Researcher: What surface of the target does this antibody Fv cover?

Modeller: It covers a helical face of a Lacal_2735 family protein from Bacteroides, where charged and polar side chains surround a few hydrophobic ones. All the structures and binding effects here are computed, and none is measured.

Researcher: The target sequence is: MKKITEMYKELLKKRLERKKQELSAVEESINMGGVAAVEKKKYIELKAVINELESIIDMAETMFEKDE

The starting design is: VH: QVQLVQSGAEVKKPGSSVKVSCKASGGTSRNYRIGWVRQAPGQGLEWVGSVRMLFGKANYARKFQGRVTITADKSSNIAYMELTSLRFEDTAVYYCARRSNYFGFLSSSGYHYGMGVWGQGTTVTVSS VL: QSALTQPPSASGSPGQSVTISCTGTYNGGVILFDVSWYQQHAGKVPKLMIFEVSERPSGVPDRFSGSKSGNTASLTVSGLQAEDEADYYCSSYSYSKDISVFGGGTKLTVL

Computed backbone of the complex, before any changes:
């Protein structure tokens, strides 16, 4: 059985992968000729969200290691 | 001041392997990537692959898929690049470079998405 | 292998402006959204000059500028100086896939 802390980290990683899939879809839309201001803004926002999720996961791994 | 220090020059025979190290110092976060870029004599820059230090997940250029392994030891902040089945055309300077993540509100320094910090390079010579 | 095409050389006289192009192959799947430019003097390590198409790292003079139109990114060096003589590489980065590609490089000569 998995600890609750490991389940929480797994959920964060799943959310990260979903956001990367959204970013990949925006990249593909731009690659097919879509260069609207809305798509560029969404690209920037998704990168920021992904970076924050990666930072949160880094903190969670550090915090949970200390609590063990 | 983030710095990348690489292992020393290597002379190798065809068919052998080389493992180059890249130690990052001066930073506190593991949320960055180490990319590996090589340059053959008189040639341009060629991306080999990268590793996310946080997860140890690596991605490789298609050309090197199956011959390269890039790993991370996040406890020591060292990334490694191992290239196997060496050929004469693998003779090059191998650079590591740090790609930082987007800066949040927690740090005032060293933020950008490009490869802004480069190691000094490691010369790998493949000769018989 | 490289899906980014750069002219092999460019030149200008001191004080002039020079633009270096970087064109991606649409059918090859290369995207020119997260474009960076690197300067490399002979025998030195590369230096990041531009990231995210048009952003300058701290310490890079504002006479270096980047832009993108369609499938072509451009590096413009205005007020050309002798020290600008170097090789210049564009690079495209996929943040979703964590993969990168470099252009073939452009040798900039200051006349």
């Amino acid at each position: 059985m998995k600890k609750i802390t490991e389940m929480y980290k797994e959920l964060l990683k799943k959310r990260l992968e979903r956001k990367k899939q959204e970013l990949s879809a925006v990249e593909e839309s731009i690659n097919m000729g879509g260069v609207a201001a809305v798509e560029k803004k969404k690209y920037i926002e998704l990168k920021a969200v992904i970076n924050e999720l990666e930072s949160i996961i880094d903190m969670a791994e550090t915090m949970f290691e200390k609590d063990e | 001041q983030v710095q990348l220090v690489q292992s020393g020059a290597e002379v190798k025979k065809p068919g052998s392997s080389v493992k180059v190290s890249c130690k990052a110092s001066g930073g506190t976060s593991r949320n960055y990537r180490i990319g590996w870029v090589r340059q053959a004599p008189g040639q341009g820059l060629e991306w080999v692959g990268s590793v996310r230090m946080l997860f140890g997940k690596a991605n490789y250029a298609r050309k090197f898929q199956g011959r390269v392994t890039i790993t991370a030891d996040k406890s020591s902040n060292i990334a490694y690049m191992e290239l196997t089945s060496l050929r004469f055309e693998d003779t090059a300077v191998y650079y590591c470079a740090r790609r930082s993540n987007y800066f949040g509100f927690l740090s005032s320094s060293g933020y950008h998405y490009g490869m802004g910090v480069w190691g000094q390079g490691t010369t790998v010579t493949v000769s018989s | 292998q490289s899906a980014l095409t750069q002219p092999p050389s460019a030149s200008g006289s001191p004080g002039q402006s020079v633009t270096i192009s970087c064109t991606g192959t649409y059918n090859g799947g290369v995207i020119l959204f997260d474009v960076s430019w690197y300067q490399q003097h002979a025998g030195k390590v590369p230096k990041l000059m531009i990231f995210e198409v048009s952003e300058r790292p701290s310490g890079v003079p504002d006479r270096f500028s980047g832009s993108k139109s369609g499938n072509t990114a451009s590096l413009t060096v205005s007020g050309l100086q002798a020290e600008d003589e170097a090789d210049y590489y564009c690079s495209s980065y996929s943040y979703s896939k964590d993969i990168s590609v470099f252009g073939g490089g452009t040798k900039l000569t200051v006349l």

Numbering is sequential along each chain. Binder residues carry VH or VL, and the rest belong to the target. Each trial is compared with the template, the best design so far.

The first trial changes VH Arg33 to Tyr. The arginine forms a salt bridge with Glu54 but lies near the positive Lys20. How would you describe the impact on binding?

Modeller: Negligible, the prediction says, so the template stays. Tyrosine only grazes both residues. Losing an attraction and a repulsion together may roughly cancel out.

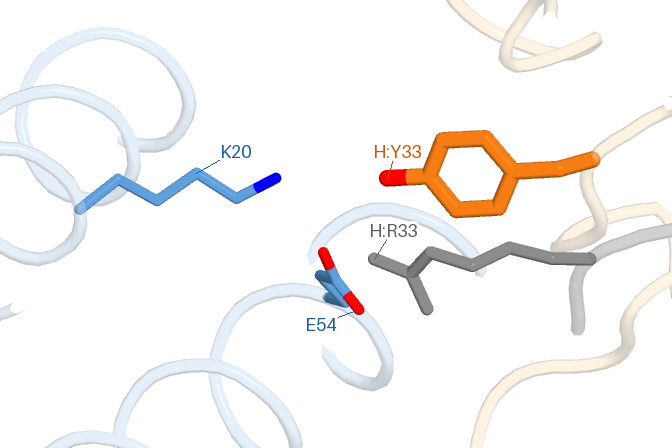
VH Arg33 to Tyr beside Lys20 and Glu54, with the old side chain gray, the new one orange and target residues blue. Each close-up shows one of several predicted models, with close polar atoms joined by dashes; the text counts only contacts that most of the models share.

Researcher: Next come VH Tyr102 to Leu and VL Asp34 to Val. The tyrosine has no steady contact, while the aspartate hydrogen-bonds to Tyr43 and pairs with Lys47. Does this variant outperform the template?

Modeller: No, it is predicted to underperform and is dropped. No reliable pose emerges. Valine cannot make the aspartate's polar contacts, a plausible cost, but this trial alone cannot separate the replacements.

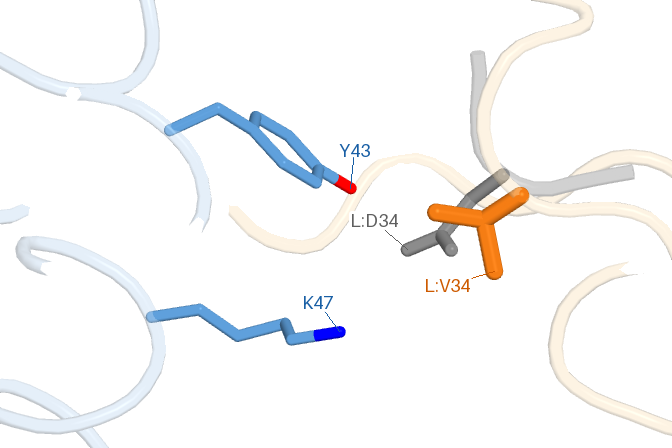
VL Asp34 to Val, with target Tyr43 and Lys47.

Researcher: VL Tyr95 lies against Leu23, Lys47 and Ile50, and hydrogen-bonds to Asn51 and, through its backbone, Lys20. Does VL Tyr95 to Asp reduce affinity?

Modeller: Yes, it reduces predicted affinity, and the binding pose becomes uncertain. A short, charged side chain probably suits this largely hydrophobic patch poorly.

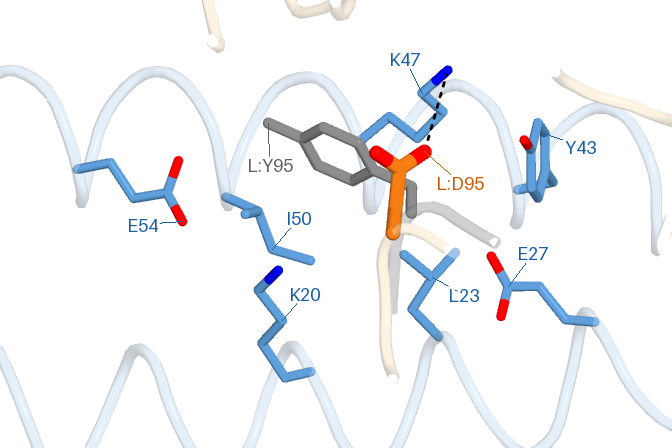
VL Tyr95 to Asp, with target residues including Leu23, Lys47 and Ile50.

Researcher: Now VH Ser29 to Gly accompanies VH Tyr102 to Leu. The serine just brushes Asp58, and the tyrosine has no lasting partner. Does this variant lose affinity?

Modeller: No, computed affinity is preserved, and the template stays. Contacts at both positions are much as before. Since the leucine is tolerated here, VL Asp34 to Val is the likelier cause of the earlier pair's loss.

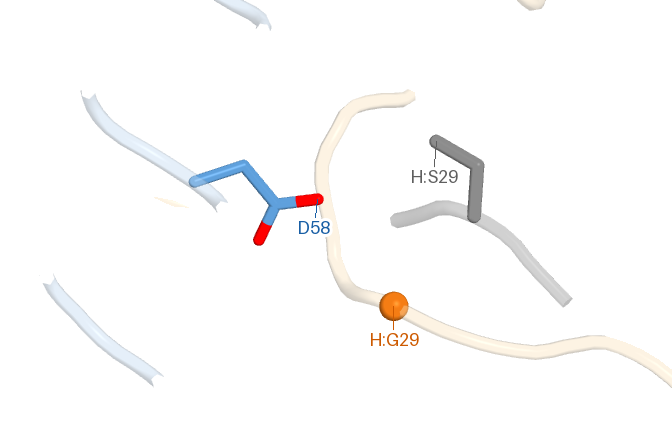
VH Ser29 to Gly, with target Asp58.

Researcher: VL Ser96 rests against Leu23 and Ser24 and hydrogen-bonds to Glu27. What is the impact of VL Ser96 to Gly?

Modeller: Positive, by prediction, and this becomes the template. The backbones of VL Gly96 and VL Tyr95 now both bond to Glu27, although the tyrosine loses its packing against Leu23 and Ile50. Glycine may let this CDR-L3 loop turn its backbone amides toward the carboxylate.

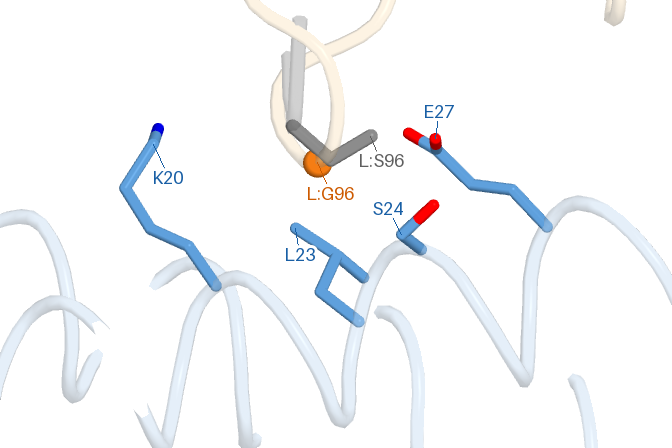
VL Ser96 to Gly, with target Lys20, Leu23, Ser24 and Glu27.

Researcher: Take VH Leu54 to Gln with VL Ser94 to Thr. The leucine touches Asp58, and the serine hydrogen-bonds to Glu27. Does this variant outperform the template?

Modeller: No, they are predicted to perform alike, so neither replacement is kept. Glutamine adds a hydrogen bond to Asp58, while threonine loses the one to Glu27, possibly an even trade.

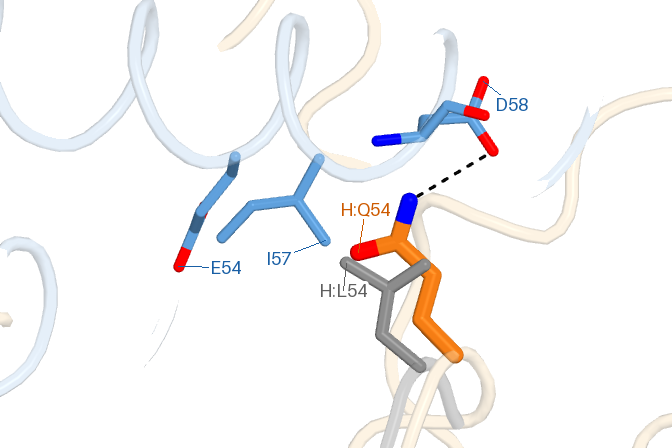
VH Leu54 to Gln, with target Glu54, Ile57 and Asp58.

Researcher: VH Arg33 pairs with Glu54 near Lys20, and VL Ile31 leans on Glu27 and Ile30. Do VH Arg33 to Lys and VL Ile31 to Asn reduce affinity?

Modeller: No, they leave modelled affinity as it is, and the template stands. Lysine scarcely reaches Glu54, while asparagine contacts Tyr43 and hydrogen-bonds to it. That bond may offset the lost salt bridge.

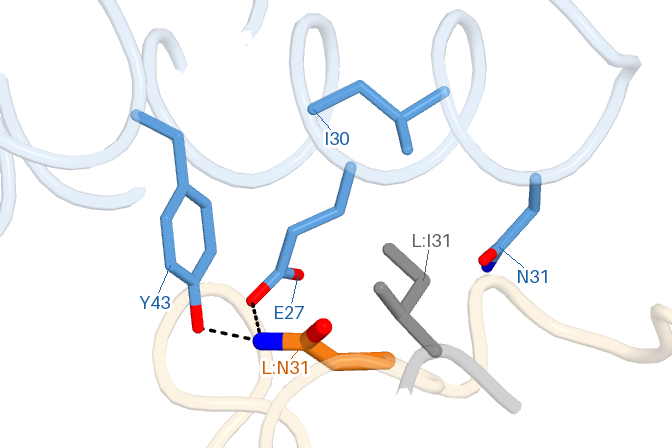
VL Ile31 to Asn, with target Glu27, Ile30, Asn31 and Tyr43.

Researcher: Next are VH Arg52 to His and VL Phe33 to Thr. The arginine sits close to Lys20, and the phenylalanine covers Ile30 and Tyr43. Does this variant lose affinity?

Modeller: No, it gains predicted affinity, and both replacements enter the template. Histidine lightly touches Glu54, and threonine keeps the ring's two partners. Elsewhere, VH Phe55 reaches Glu54, VH Phe105 bonds to Glu52 and VH Leu106 meets Ile56. Less repulsion from Lys20 is a plausible reason, though neither replacement is tested alone.

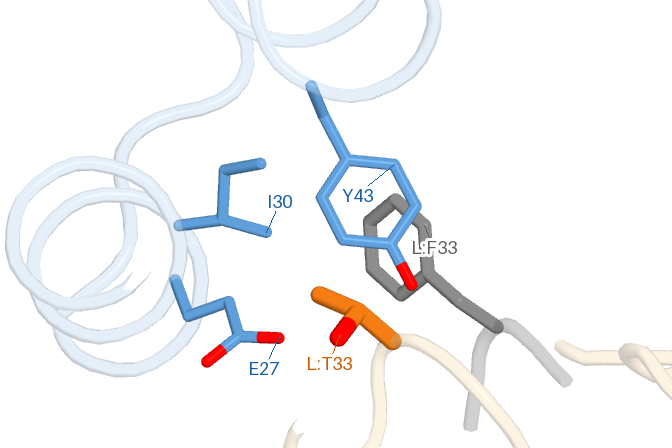
VL Phe33 to Thr, with target Glu27, Ile30 and Tyr43.

Researcher: VL Tyr26 lies against Met32 and hydrogen-bonds to its backbone. How would you describe the impact of VL Tyr26 to Gln?

Modeller: Negligible in the prediction, so it is not kept. Glutamine only skims Asn31, which suggests that the tyrosine's contacts contribute little.

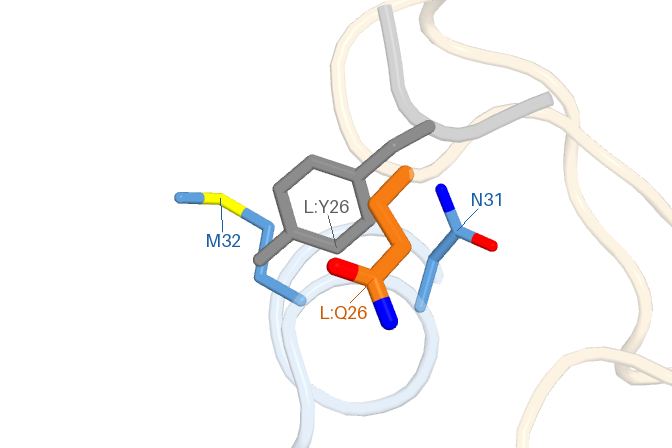
VL Tyr26 to Gln, with target Asn31 and Met32.

Researcher: In CDR-H3, VH Leu106 rests on Ile56. Does the VH Leu106 to Tyr variant outperform the template?

Modeller: No, their computed binding is alike, and the leucine stays. Tyrosine makes only a glancing contact with Met59, and the neighbouring backbone bond to Glu52 disappears. This stretch seems to add little grip.

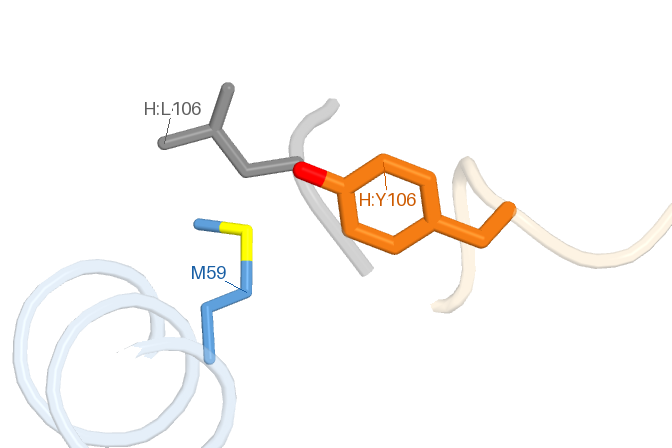
VH Leu106 to Tyr near target Met59, with the old binder laid onto the new pose.

Researcher: VH Phe105 and VL Gly96 bond through their backbones to Glu52 and Glu27, respectively. Do VH Phe105 to Asp and VL Gly96 to Gln reduce affinity?

Modeller: Yes, predicted affinity falls sharply, and both are rejected. With no dependable pose, contacts cannot explain it. Glutamine might crowd the loop against the helix, and aspartate might repel Glu52, but their shares are unknown.

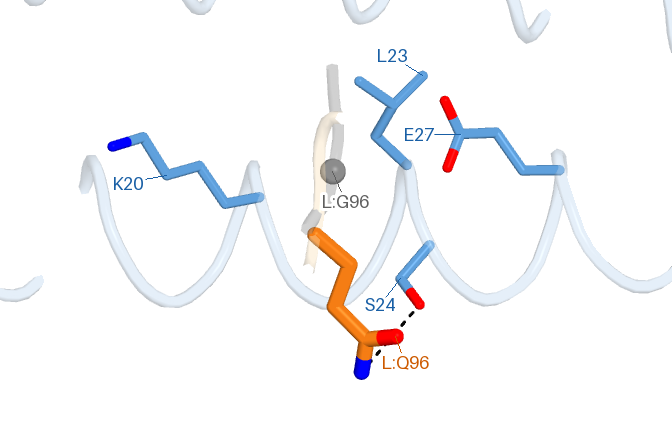
VL Gly96 to Gln, with target Lys20, Leu23, Ser24 and Glu27.

Researcher: VH Ser107 only brushes Ser55. Does the VH Ser107 to Gly variant lose affinity?

Modeller: No, affinity is expected to hold, and the template is unchanged. Glycine has no stable contact. VH Phe103 picks up Asn51 while the loop releases Glu52 and Ile56, perhaps an equivalent arrangement.

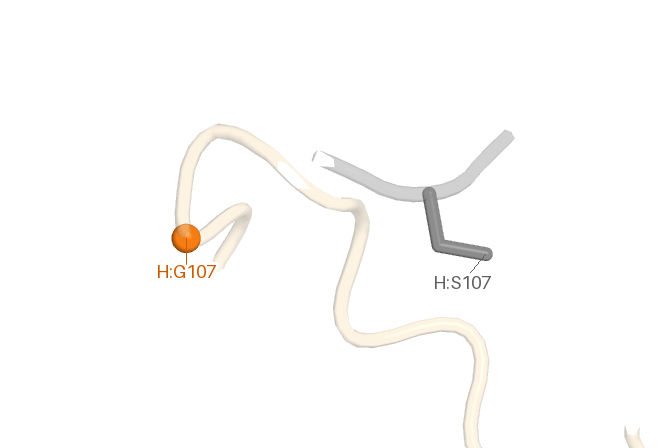
VH Ser107 to Gly, with the old binder laid onto the new pose and no target residue close enough to draw.

Researcher: VL Ile31 now sits against Glu27 and Asn31. What impact does VL Ile31 to Val have?

Modeller: Next to none is predicted, so isoleucine stays. Valine keeps both contacts, suggesting that the extra carbon is dispensable.

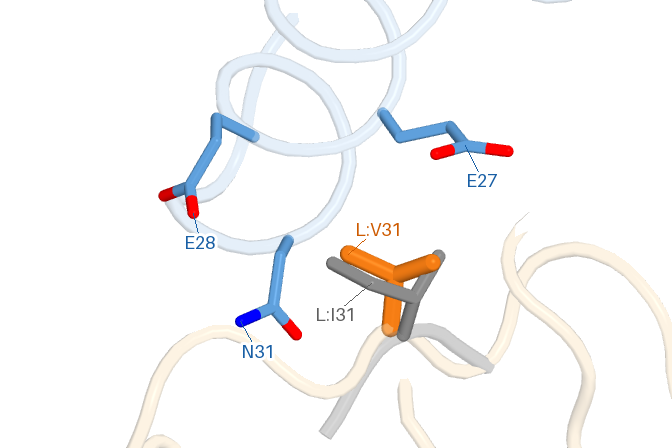
VL Ile31 to Val, with target Glu27, Glu28 and Asn31.

Researcher: VL Tyr95 lies along Lys47, with backbone bonds to Lys20 and Glu27. Does the VL Tyr95 to Leu variant outperform the template?

Modeller: Yes, it is predicted to outperform, and becomes the template. Leucine nestles among Leu23, Lys47 and Ile50 and keeps the backbone bond to Glu27. VH Tyr111 gains contact with Ala48 and Asn51, and VH Tyr113 bonds to Asn51. A compact hydrophobic side chain probably fits this patch better than the long ring or the charged aspartate.

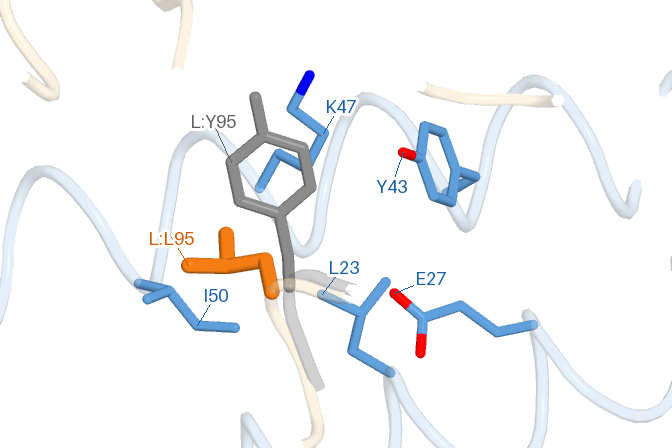
VL Tyr95 to Leu, with target Leu23, Glu27, Tyr43, Lys47 and Ile50.

Researcher: VH Gly110 has no regular contact with the target. Does VH Gly110 to Ser reduce affinity?

Modeller: No, computed affinity stays as it is, and so does the template. Serine finds no partner either, which probably explains the indifference.

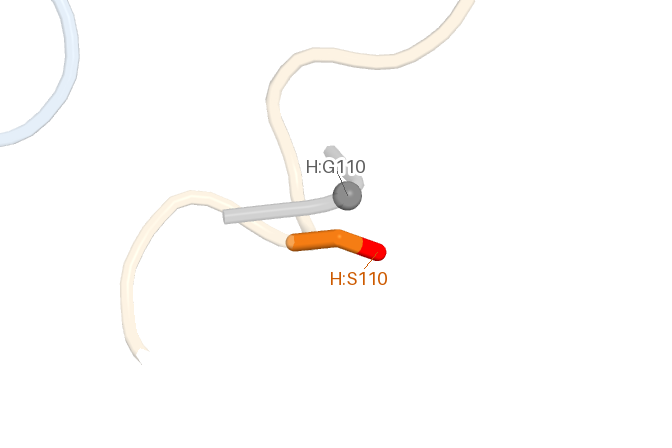
VH Gly110 to Ser, with no target residue near enough to draw.

Researcher: Consider VH Phe55 to Leu with VH Tyr111 to Ser. The phenylalanine touches Lys13, Leu16, Glu54 and Ile57, and the tyrosine touches Ala48 and Asn51. Does this variant lose affinity?

Modeller: No, it gains modelled affinity, and both replacements join the template. Leucine keeps Lys13 and Ile57, serine just grazes Lys47, and VH Leu54 now reaches Ile57. Smaller side chains may let the loops settle better, but several contacts vanish, so the gain has no clear explanation and cannot be assigned to either replacement.

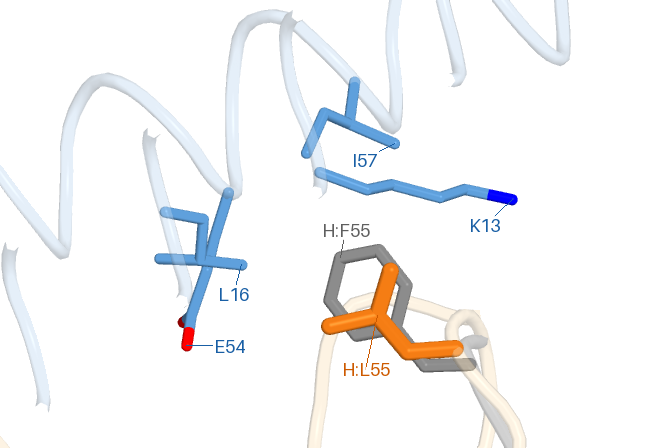
VH Phe55 to Leu, with target Lys13, Leu16, Glu54 and Ile57.

Researcher: VH Asn101 hydrogen-bonds to Glu54, and the VL Gly96 backbone to Glu27. How would you describe the impact of VH Asn101 to Lys with VL Gly96 to Ser?

Modeller: Negative, by prediction, so neither is kept. Lysine forms a salt bridge with Glu54 and bonds to Asn51, and serine regains its original contacts. However, VL Leu95 loses its backbone bond to Glu27, and VL Lys97 its salt bridge with Glu28. That fits the earlier preference for glycine, though the new lysine may also contribute.

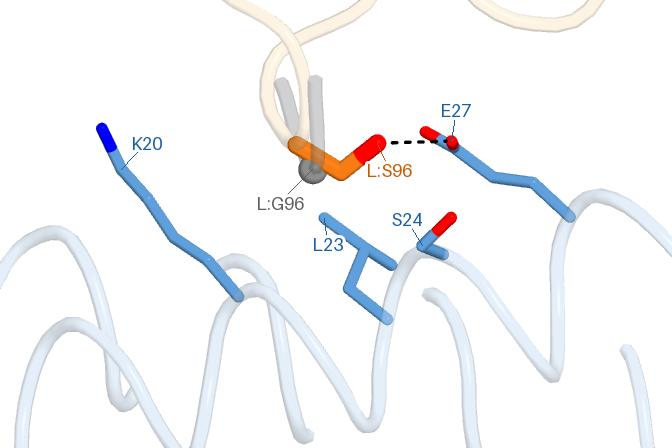
VL Gly96 to Ser, with target Lys20, Leu23, Ser24 and Glu27.

Researcher: Which design is best overall?

Modeller: The best is the template as it now stands: VH: QVQLVQSGAEVKKPGSSVKVSCKASGGTSRNYRIGWVRQAPGQGLEWVGSVHMLLGKANYARKFQGRVTITADKSSNIAYMELTSLRFEDTAVYYCARRSNYFGFLSSSGSHYGMGVWGQGTTVTVSS VL: QSALTQPPSASGSPGQSVTISCTGTYNGGVILTDVSWYQQHAGKVPKLMIFEVSERPSGVPDRFSGSKSGNTASLTVSGLQAEDEADYYCSSYSLGKDISVFGGGTKLTVL

It carries VH Arg52 to His, VH Phe55 to Leu, VH Tyr111 to Ser, VL Phe33 to Thr, VL Tyr95 to Leu and VL Ser96 to Gly. It is predicted to bind far better than the start, with a confidently modelled interface.

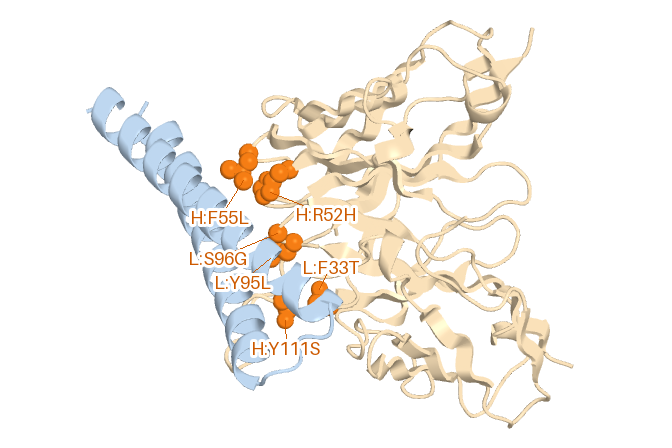
The final complex, with the target pale blue, the binder pale orange and side chains that differ from the start as orange spheres.

Researcher: What does this target want from a binder?

Modeller: The predictions most clearly favor leucine at VL 95, against Leu23, Lys47 and Ile50, and glycine at VL 96, with both backbones bonding to Glu27 alongside VL Ser94. Complementary charges surround them: VL Asp98 meets Lys20, VL Glu52 meets Lys47 and VL Lys97 meets Glu28. VH Arg33 and VH Asn101 hold Glu54, though the arginine appears replaceable, and leucines at VH 54 and VH 55 cover Ile57.

On evidence from pairs only, the predictions also favor less positive charge at VH 52, near Lys20, and smaller side chains at VL 33, VH 55 and VH 111. Replacements at VL 26 and at VH 106, VH 107 and VH 110 change little. The predictions argue against aspartate at VL 95 and serine at VL 96, and more tentatively against valine at VL 34, aspartate at VH 105 and a bulky side chain at VL 96.